The binder covers a surface of type III pantothenate kinase, from an unclassified Spiroplasma, made of several β-strands, their adjoining loops and a helix rich in nonpolar side chains.

Target sequence: MKLLVDIGNSLIHLGVYQENQKVFYEQLSSNINVDKLLSCMEEFLEPFLLKIQRCIVSGVKPQFNSVIELLVEKYCWNYLLVDSVLKKILNLF

Starting binder, a 91-residue minibinder: SSSSSSSSSLSSFISEGYLQFFSELADFYDDLEEDKSASSSERRRRLRAFLSYVRSTIPRLRAALRAYEQVGDDERASEARRALRLMEALL

Here is the predicted structure of the unmutated complex.
Amino acid sequence: MKLLVDIGNSLIHLGVYQENQKVFYEQLSSNINVDKLLSCMEEFLEPFLLKIQRCIVSGVKPQFNSVIELLVEKYCWNYLLVDSVLKKILNLF
Amino acid sequence: SSSSSSSSSLSSFISEGYLQFFSELADFYDDLEEDKSASSSERRRRLRAFLSYVRSTIPRLRAALRAYEQVGDDERASEARRALRLMEALL
């Protein structure tokens, strides 16, 4: 089970995917207080927190990356940045 | 190509950000990491299937970008340009 986080200019998109199928979607304002983002994500993702194995993040607001890193550490998720994955794939081909 | 199926994919892509693209990318990357025993030709087949998805998505995303620019939705246009840059970097 994978958590996808896309941090856009106005919206943060949260998706939980299993076997390439979306099983959960929610969105938040990108103007959300950083302190509130942690609690909102835990509330939205509560049914999935212990089932998620990998968290993939892409975004234009790096101040939110620290919140995602706290969740990754707390629940022991495998953390990937989209830019890192793209660079690895491009170097393979 | 089926316009109803393609339109649904593009509409979901626009309305939910780029989560579907990121899900496909993560699945491709996970397949590479989890199945180290996969043959070289199986890995290339998986790559070609993923790049075919990327190639089919780019023209529709460019059309969406033009539409956002026409209506003056600068936020959606900016997001579409970022997604295009990411997808084109793979090709």
């Amino acid at each position: 089970m994978k958590l996808l986080v896309d941090i856009g200019n106005s919206l943060i998109h949260l998706g939980v995917y299993q076997e390439n199928q979306k099983v959960f979607y929610e969105q938040l304002s990108s103007n959300i207080n950083v302190d509130k983002l942690l609690s909102c994500m835990e509330e939205f993702l509560e049914p999935f927190l212990l089932k998620i194995q990998r968290c993939i993040v892409s975004g234009v607001k790096p101040q939110f990356n620290s919140v995602i890193e706290l969740l990754v550490e707390k629940y022991c998720w495998n953390y990937l940045l989209v830019d890192s994955v793209l660079k690895k794939i491009l170097n393979l081909f | 190509s089926s316009s109803s199926s393609s339109s649904s994919s593009l509409s979901s892509f626009i309305s939910e950000g780029y989560l579907q693209f990121f899900s496909e990318l993560a699945d491709f990357y996970d397949d590479l990491e989890e199945d180290k025993s996969a043959s070289s030709s199986e890995r290339r087949r998986r790559l070609r299937a993923f790049l075919s998805y990327v190639r089919s998505t780019i023209p529709r995303l460019r059309a969406a970008l033009r539409a956002y620019e026409q209506v003056g939705d600068d936020e959606r246009a900016s997001e579409a340009r970022r997604a295009l840059r990411l997808m084109e970097a793979l090709l």

All structures and binding outcomes here are computed, not measured. Each candidate is made from the incumbent, the best design so far, and compared with it. Edits always refer to the binder.

## Candidate 1

S15H+E16W+L86W replaces Ser15, which grazes target His13 and Tyr25; Glu16, which lies against target Tyr25 and salt-bridges target Lys22; and Leu86, which meets the target's own Leu86. Next to the incumbent, the variant is predicted to bind worse. No reliable complex emerges, so added bulk and the removed charge are only possible causes.

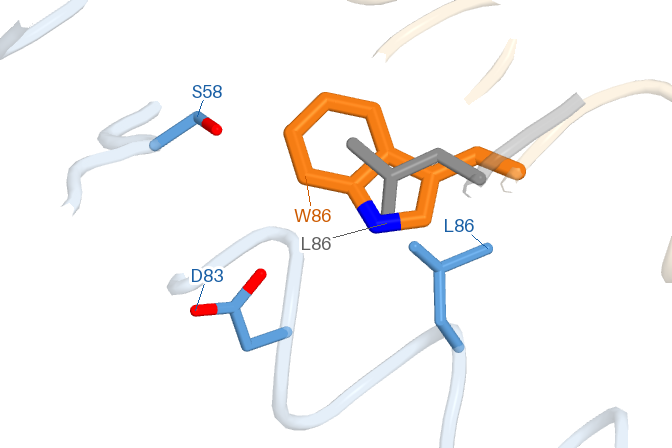
L86W near target Ser58, Asp83 and Leu86, with the old side chain gray, the new one orange and target residues blue. The close-ups each come from a single predicted structure, whose polar contacts are dashed; a bond that most other predictions lack is treated as absent in the text.

## Candidate 2

L19F+F28M alters two nonpolar contacts in binder helix 2: Leu19 rests on target Leu4, His13, Tyr17 and Tyr25, and Phe28 on target Ile89 and Phe93. The pair is likely detrimental to predicted binding. The binder's placement becomes uncertain, and neither edit can be singled out.

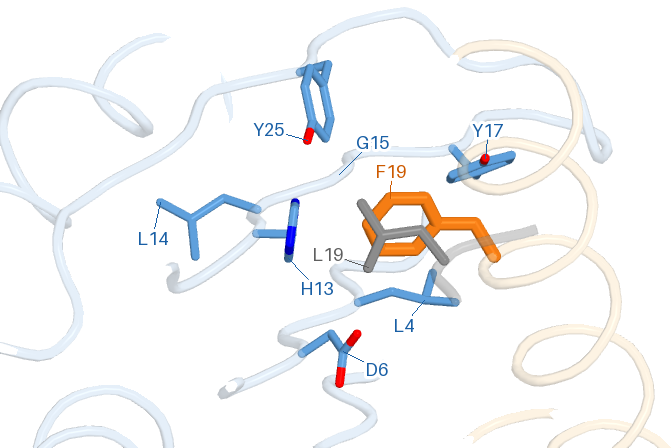
L19F with target Leu4, His13, Tyr17 and Tyr25.

## Candidate 3

E16P+Y29H replaces Glu16, the partner of target Lys22, and Tyr29, which contacts target Leu80, Val85, Lys88 and Ile89 and hydrogen-bonds to that lysine. The edits presumably make the binder inferior in modelled binding. No dependable pose results; proline may disturb helix 1, and histidine offers less nonpolar surface.

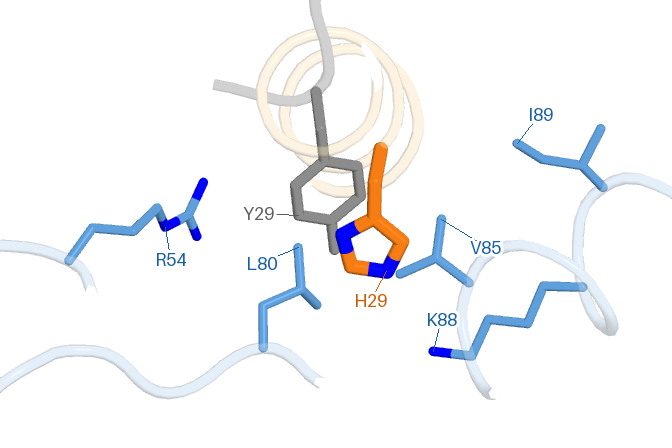
Y29H with target Leu80, Val85, Lys88 and Ile89.

## Candidate 4

L47I+E75R changes Leu47, which touches target Phe93, and Glu75, which hydrogen-bonds to target Ser10. The predicted advantage goes to the incumbent. The variant docks too uncertainly to separate the effect of β-branching in helix 3 from that of charge reversal in helix 4.

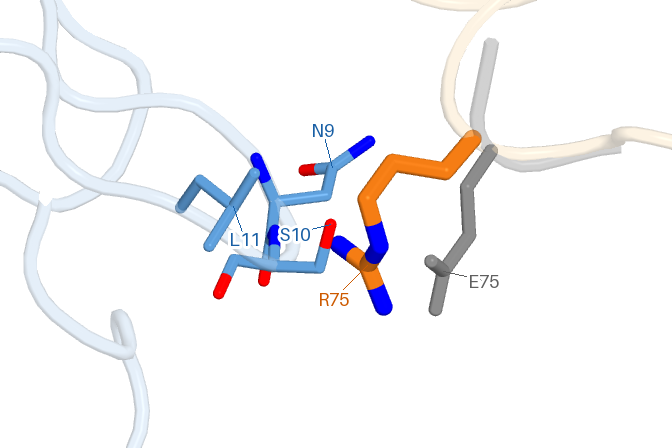
E75R, laid onto the earlier design's pose, near target Asn9, Ser10 and Leu11.

## Candidate 5

Y18N+F22M+L47F replaces Tyr18, which makes a backbone hydrogen bond with target Asp6; Phe22, which sits on target Asp6, Ser58 and Val82; and Leu47, beside target Phe93. The computed outcome is strongly positive, and the variant becomes the incumbent.

Asn18 hydrogen-bonds to target Asp6, Met22 additionally reaches target Leu4, Ile56 and Val57, and Phe47 spans target Ile89 and Phe93. Binder Arg43 and Arg44 also settle against that phenylalanine. Flexible methionine probably fits the strands better than a rigid ring, although no edit is tested alone.

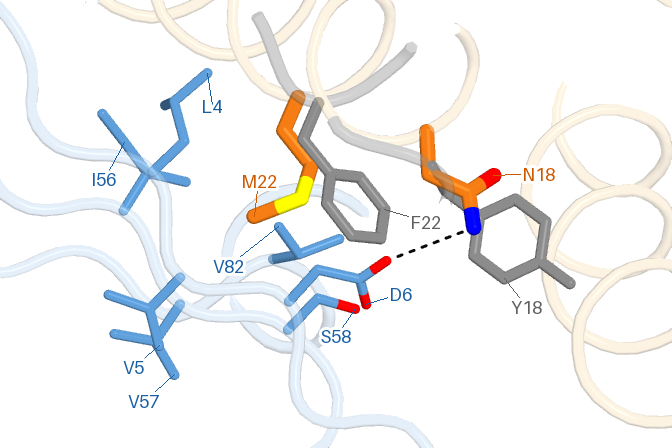
F22M and Y18N with target Leu4, Asp6, Ile56, Val57, Ser58 and Val82.

## Candidate 6

E75D+L90A shortens Glu75, now only brushing target Ser10, and Leu90, which leans on target Leu86. The predicted verdict is a loss. Asp75 remains marginal, Ala90 scarcely reaches the target helix, and binder Tyr29 loses its hydrogen bond to target Lys88. Reduced nonpolar coverage may contribute.

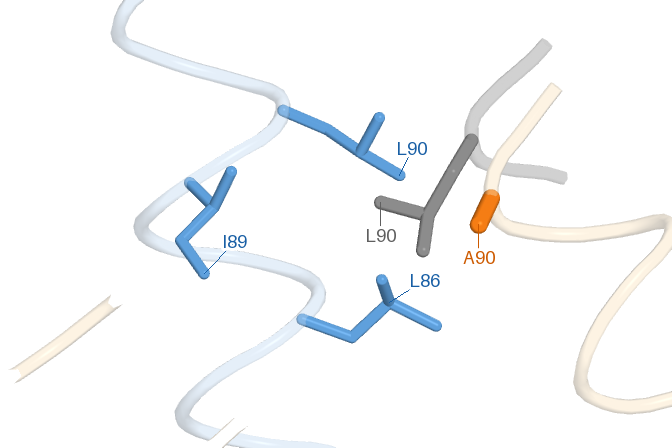
L90A with target Leu86, Ile89 and Leu90.

## Candidate 7

S12E+A89R changes Ser12, which has no lasting target contact, and Ala89, which skims target Leu90. The variant is predicted to bind better than the incumbent and replaces it. Arg89 salt-bridges target Asp83 and lies along target Leu86, while Glu12 stays free. Arginine's long stem and charged tip plausibly suit this mixed patch, though the edits are not separated.

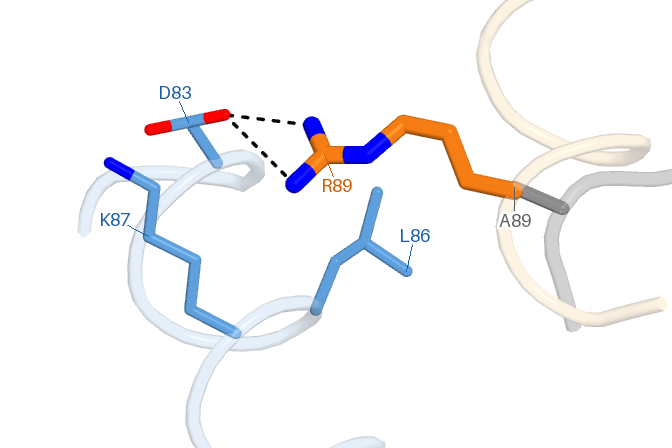
A89R with target Asp83, Leu86 and Lys87.

## Candidate 8

A26Q+R43L+S78G replaces Ala26, against target Lys2; Arg43, against target Phe93; and Ser78, hydrogen-bonded to target Asn9. The combination is likely very detrimental to predicted binding. Gln26 meets target Arg54 and Ile56 instead, Leu43 nearly leaves the phenylalanine, and Gly78 loses contact. Crowding at position 26, lost contacts and a helix loosened by glycine could each contribute.

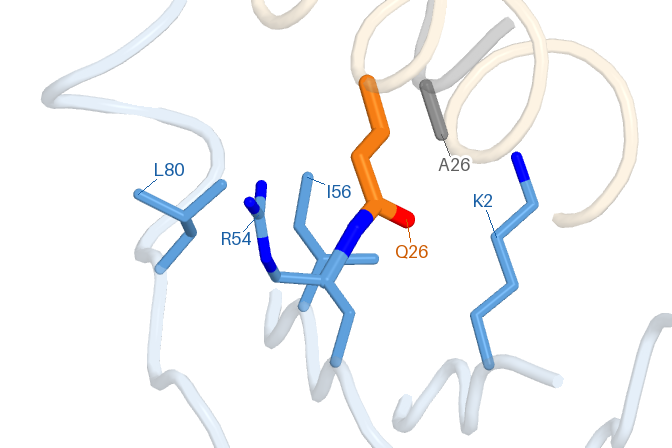
A26Q with target Lys2, Arg54, Ile56 and Leu80.

## Candidate 9

S8R+P59R changes loop residue Ser8 and helix 3 residue Pro59, neither in persistent contact with the target. The edits presumably make the binder superior in modelled binding, and they are carried forward. Neither arginine engages the target steadily, although binder Leu86 gains contact with target Leu86. The contacts leave the gain largely unexplained; removing proline may steady the helix.

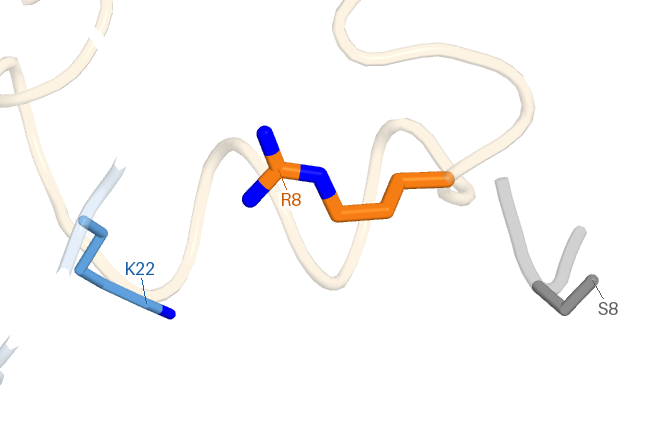
S8R near target Lys22, with the old binder laid onto the new pose.

## Candidate 10

L19F+E75D enlarges Leu19, still on target Leu4, His13, Tyr17 and Tyr25, and shortens Glu75, which now grazes target Leu11. The computed advantage lies with the incumbent. Phe19 additionally reaches target Asp6, Leu14 and Gly15, and Asp75 brushes target Ser10. However, binder Glu16 leaves target Tyr25 and binder Met22 leaves target Asp6, so the ring may displace its neighbors.

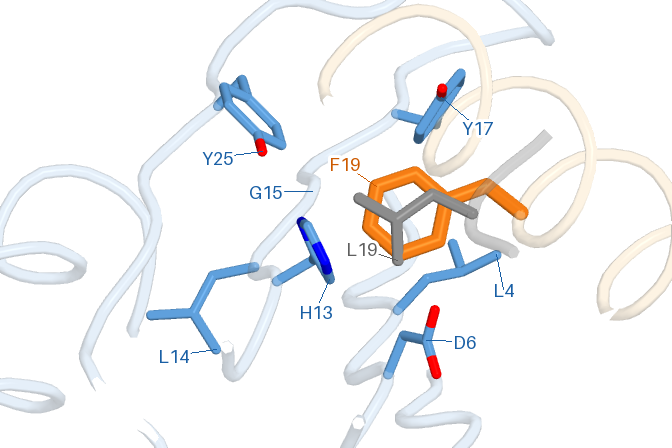
L19F with target Leu4, Asp6, His13, Leu14, Gly15, Tyr17 and Tyr25.

## Candidate 11

E24M+L25A replaces Glu24, hydrogen-bonded to target Asn20, and Leu25, resting on target Val85 and Leu86. The computed outcome is essentially flat, and the incumbent stays. Met24 makes no regular contact and Ala25 only skims the target helix. New contacts from binder Phe21 to target Leu86 and binder Tyr29 to target Ile89 may compensate.

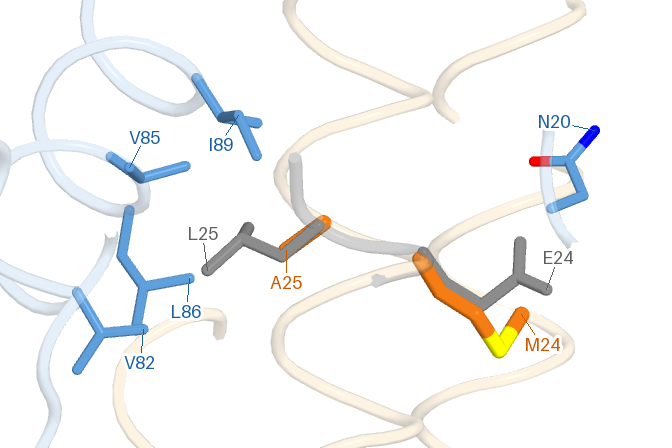
L25A and E24M with target Asn20, Val85, Leu86 and Ile89.

## Candidate 12

L19F+E75D+L86T repeats the edits of candidate 10 and also replaces Leu86, which contacts target Val82 and Leu86. The predicted verdict is a loss. Phe19 again spreads across the strands, Asp75 disengages, and the smaller, polar Thr86 hardly reaches target Leu86. Because the shared pair already loses without it, threonine's own effect is unclear.

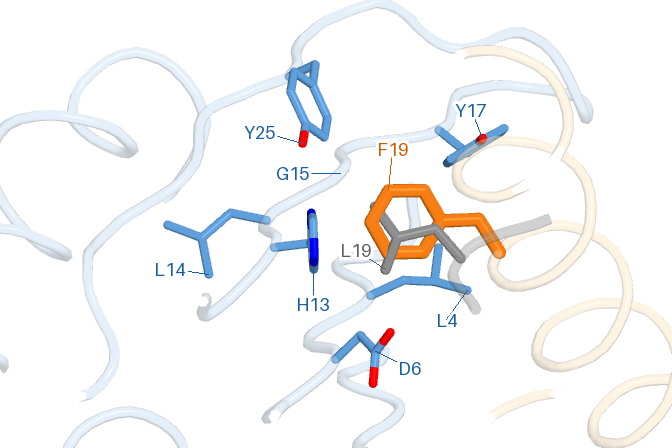
L19F with target Leu4, His13, Leu14, Gly15, Tyr17 and Tyr25.

## Candidate 13

E24D+F28Y shortens Glu24, the partner of target Asn20, and adds a hydroxyl to Phe28, on target Ile89 and Phe93. The variant is predicted to bind about as well as the incumbent, which is retained. Asp24 only grazes the asparagine, and Tyr28 keeps just the isoleucine contact, suggesting some tolerance at both positions.

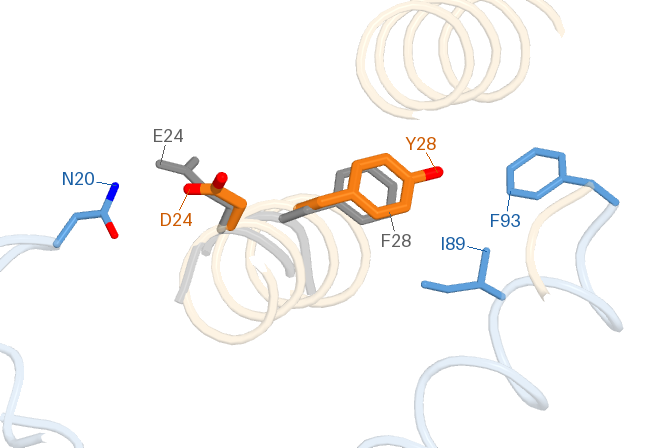
F28Y and E24D with target Asn20, Ile89 and Phe93.

## Candidate 14

L19A+E79D trims Leu19, on its strand patch, and Glu79, which hydrogen-bonds to target His13 near the like-charged target Asp6. The pair is likely detrimental to predicted binding. Ala19 retains only target Tyr17, and Asp79 bonds instead to the backbone of target Asn9. An underfilled patch is a plausible cause, alongside the lost histidine bond.

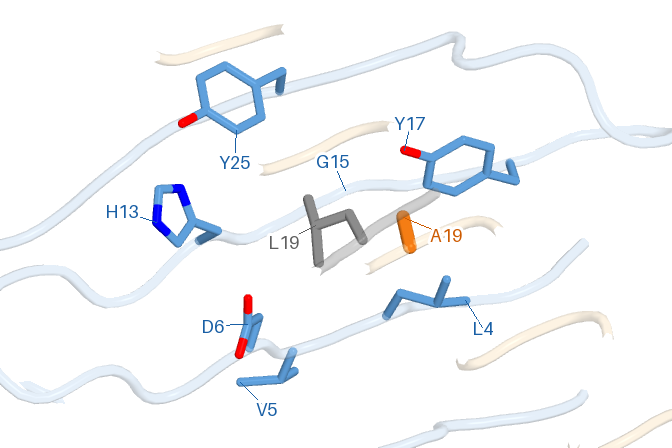
L19A with target Leu4, His13, Tyr17 and Tyr25.

## Candidate 15

S2E+Q20A changes Ser2, in a loop without stable target contact, and Gln20, which lightly touches target Tyr17. The edits presumably leave modelled binding on par with the incumbent and are not kept. Glu2 stays unengaged and Ala20 still brushes the tyrosine, consistent with peripheral roles.

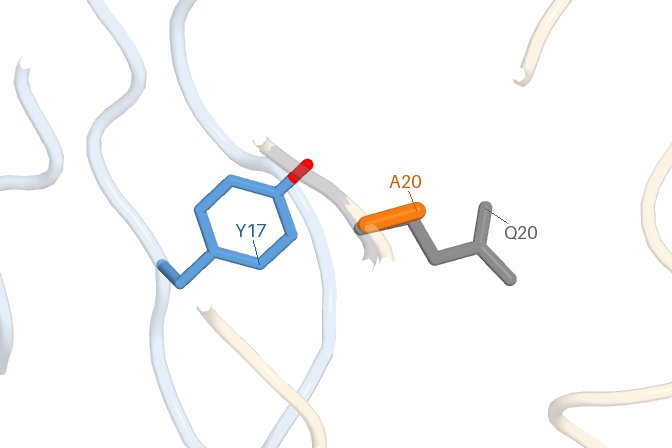
Q20A beside target Tyr17.

## Candidate 16

E24V+K36P replaces Glu24, bonded to target Asn20, and Lys36, a loop residue with no consistent target contact. The predicted comparison is roughly a tie, so the incumbent stands. Neither new residue holds onto the target, again suggesting that the Glu24 hydrogen bond is dispensable.

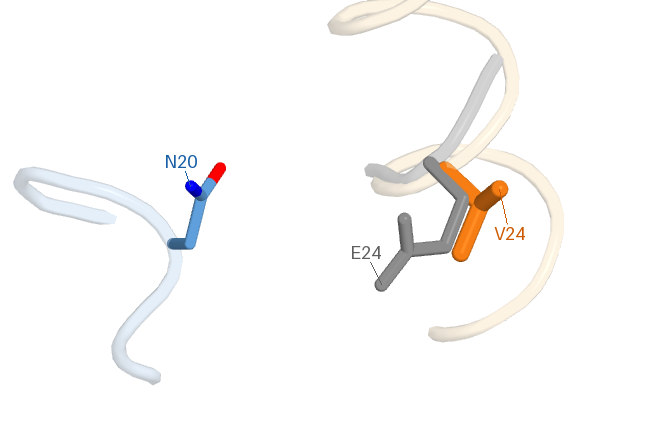
E24V near target Asn20.

## Final design and target preferences

The best design is candidate 9, which carries S8R+S12E+Y18N+F22M+L47F+P59R+A89R. It is predicted to bind far better than the start, through a confidently modelled interface.

Final sequence: SSSSSSSRSLSEFISEGNLQFMSELADFYDDLEEDKSASSSERRRRFRAFLSYVRSTIRRLRAALRAYEQVGDDERASEARRALRLMERLL

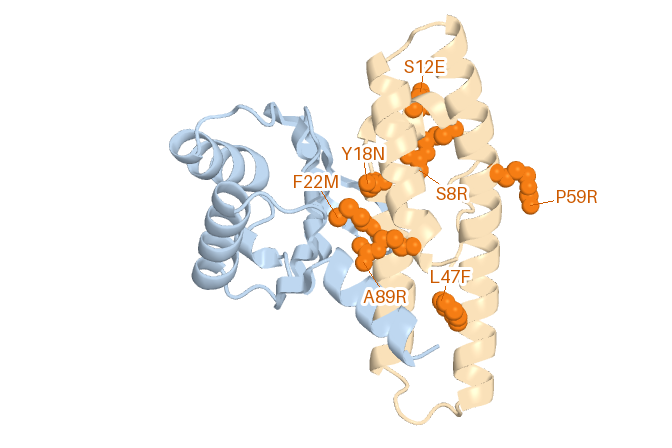
The final complex, with the target pale blue, the binder pale orange and side chains that differ from the start as orange spheres.

The predictions favor medium-sized nonpolar side chains from binder helix 2 on the target's strands: leucine at position 19, over Leu4, His13, Tyr17 and Tyr25, and methionine at 22, reaching Ile56 to Ser58. They also favor aromatics at binder positions 28, 29 and 47 against the target helix and Phe93, and leucines at 86 and 90 around target Leu86.

Around this core, the favored design pairs binder Asn18 and Arg82 with target Asp6, Arg89 with target Asp83, Glu16 with target Lys22, and Asp27 and Asp30 with target Lys2. Binder positions 20, 24 and 25 appear tolerant.

The predictions disfavor variants that resize binder Leu19, replace Glu16 or Glu75, or shrink Leu90, and especially A26Q+R43L+S78G. Every edit is tested in combination, so these position-level preferences remain inferences.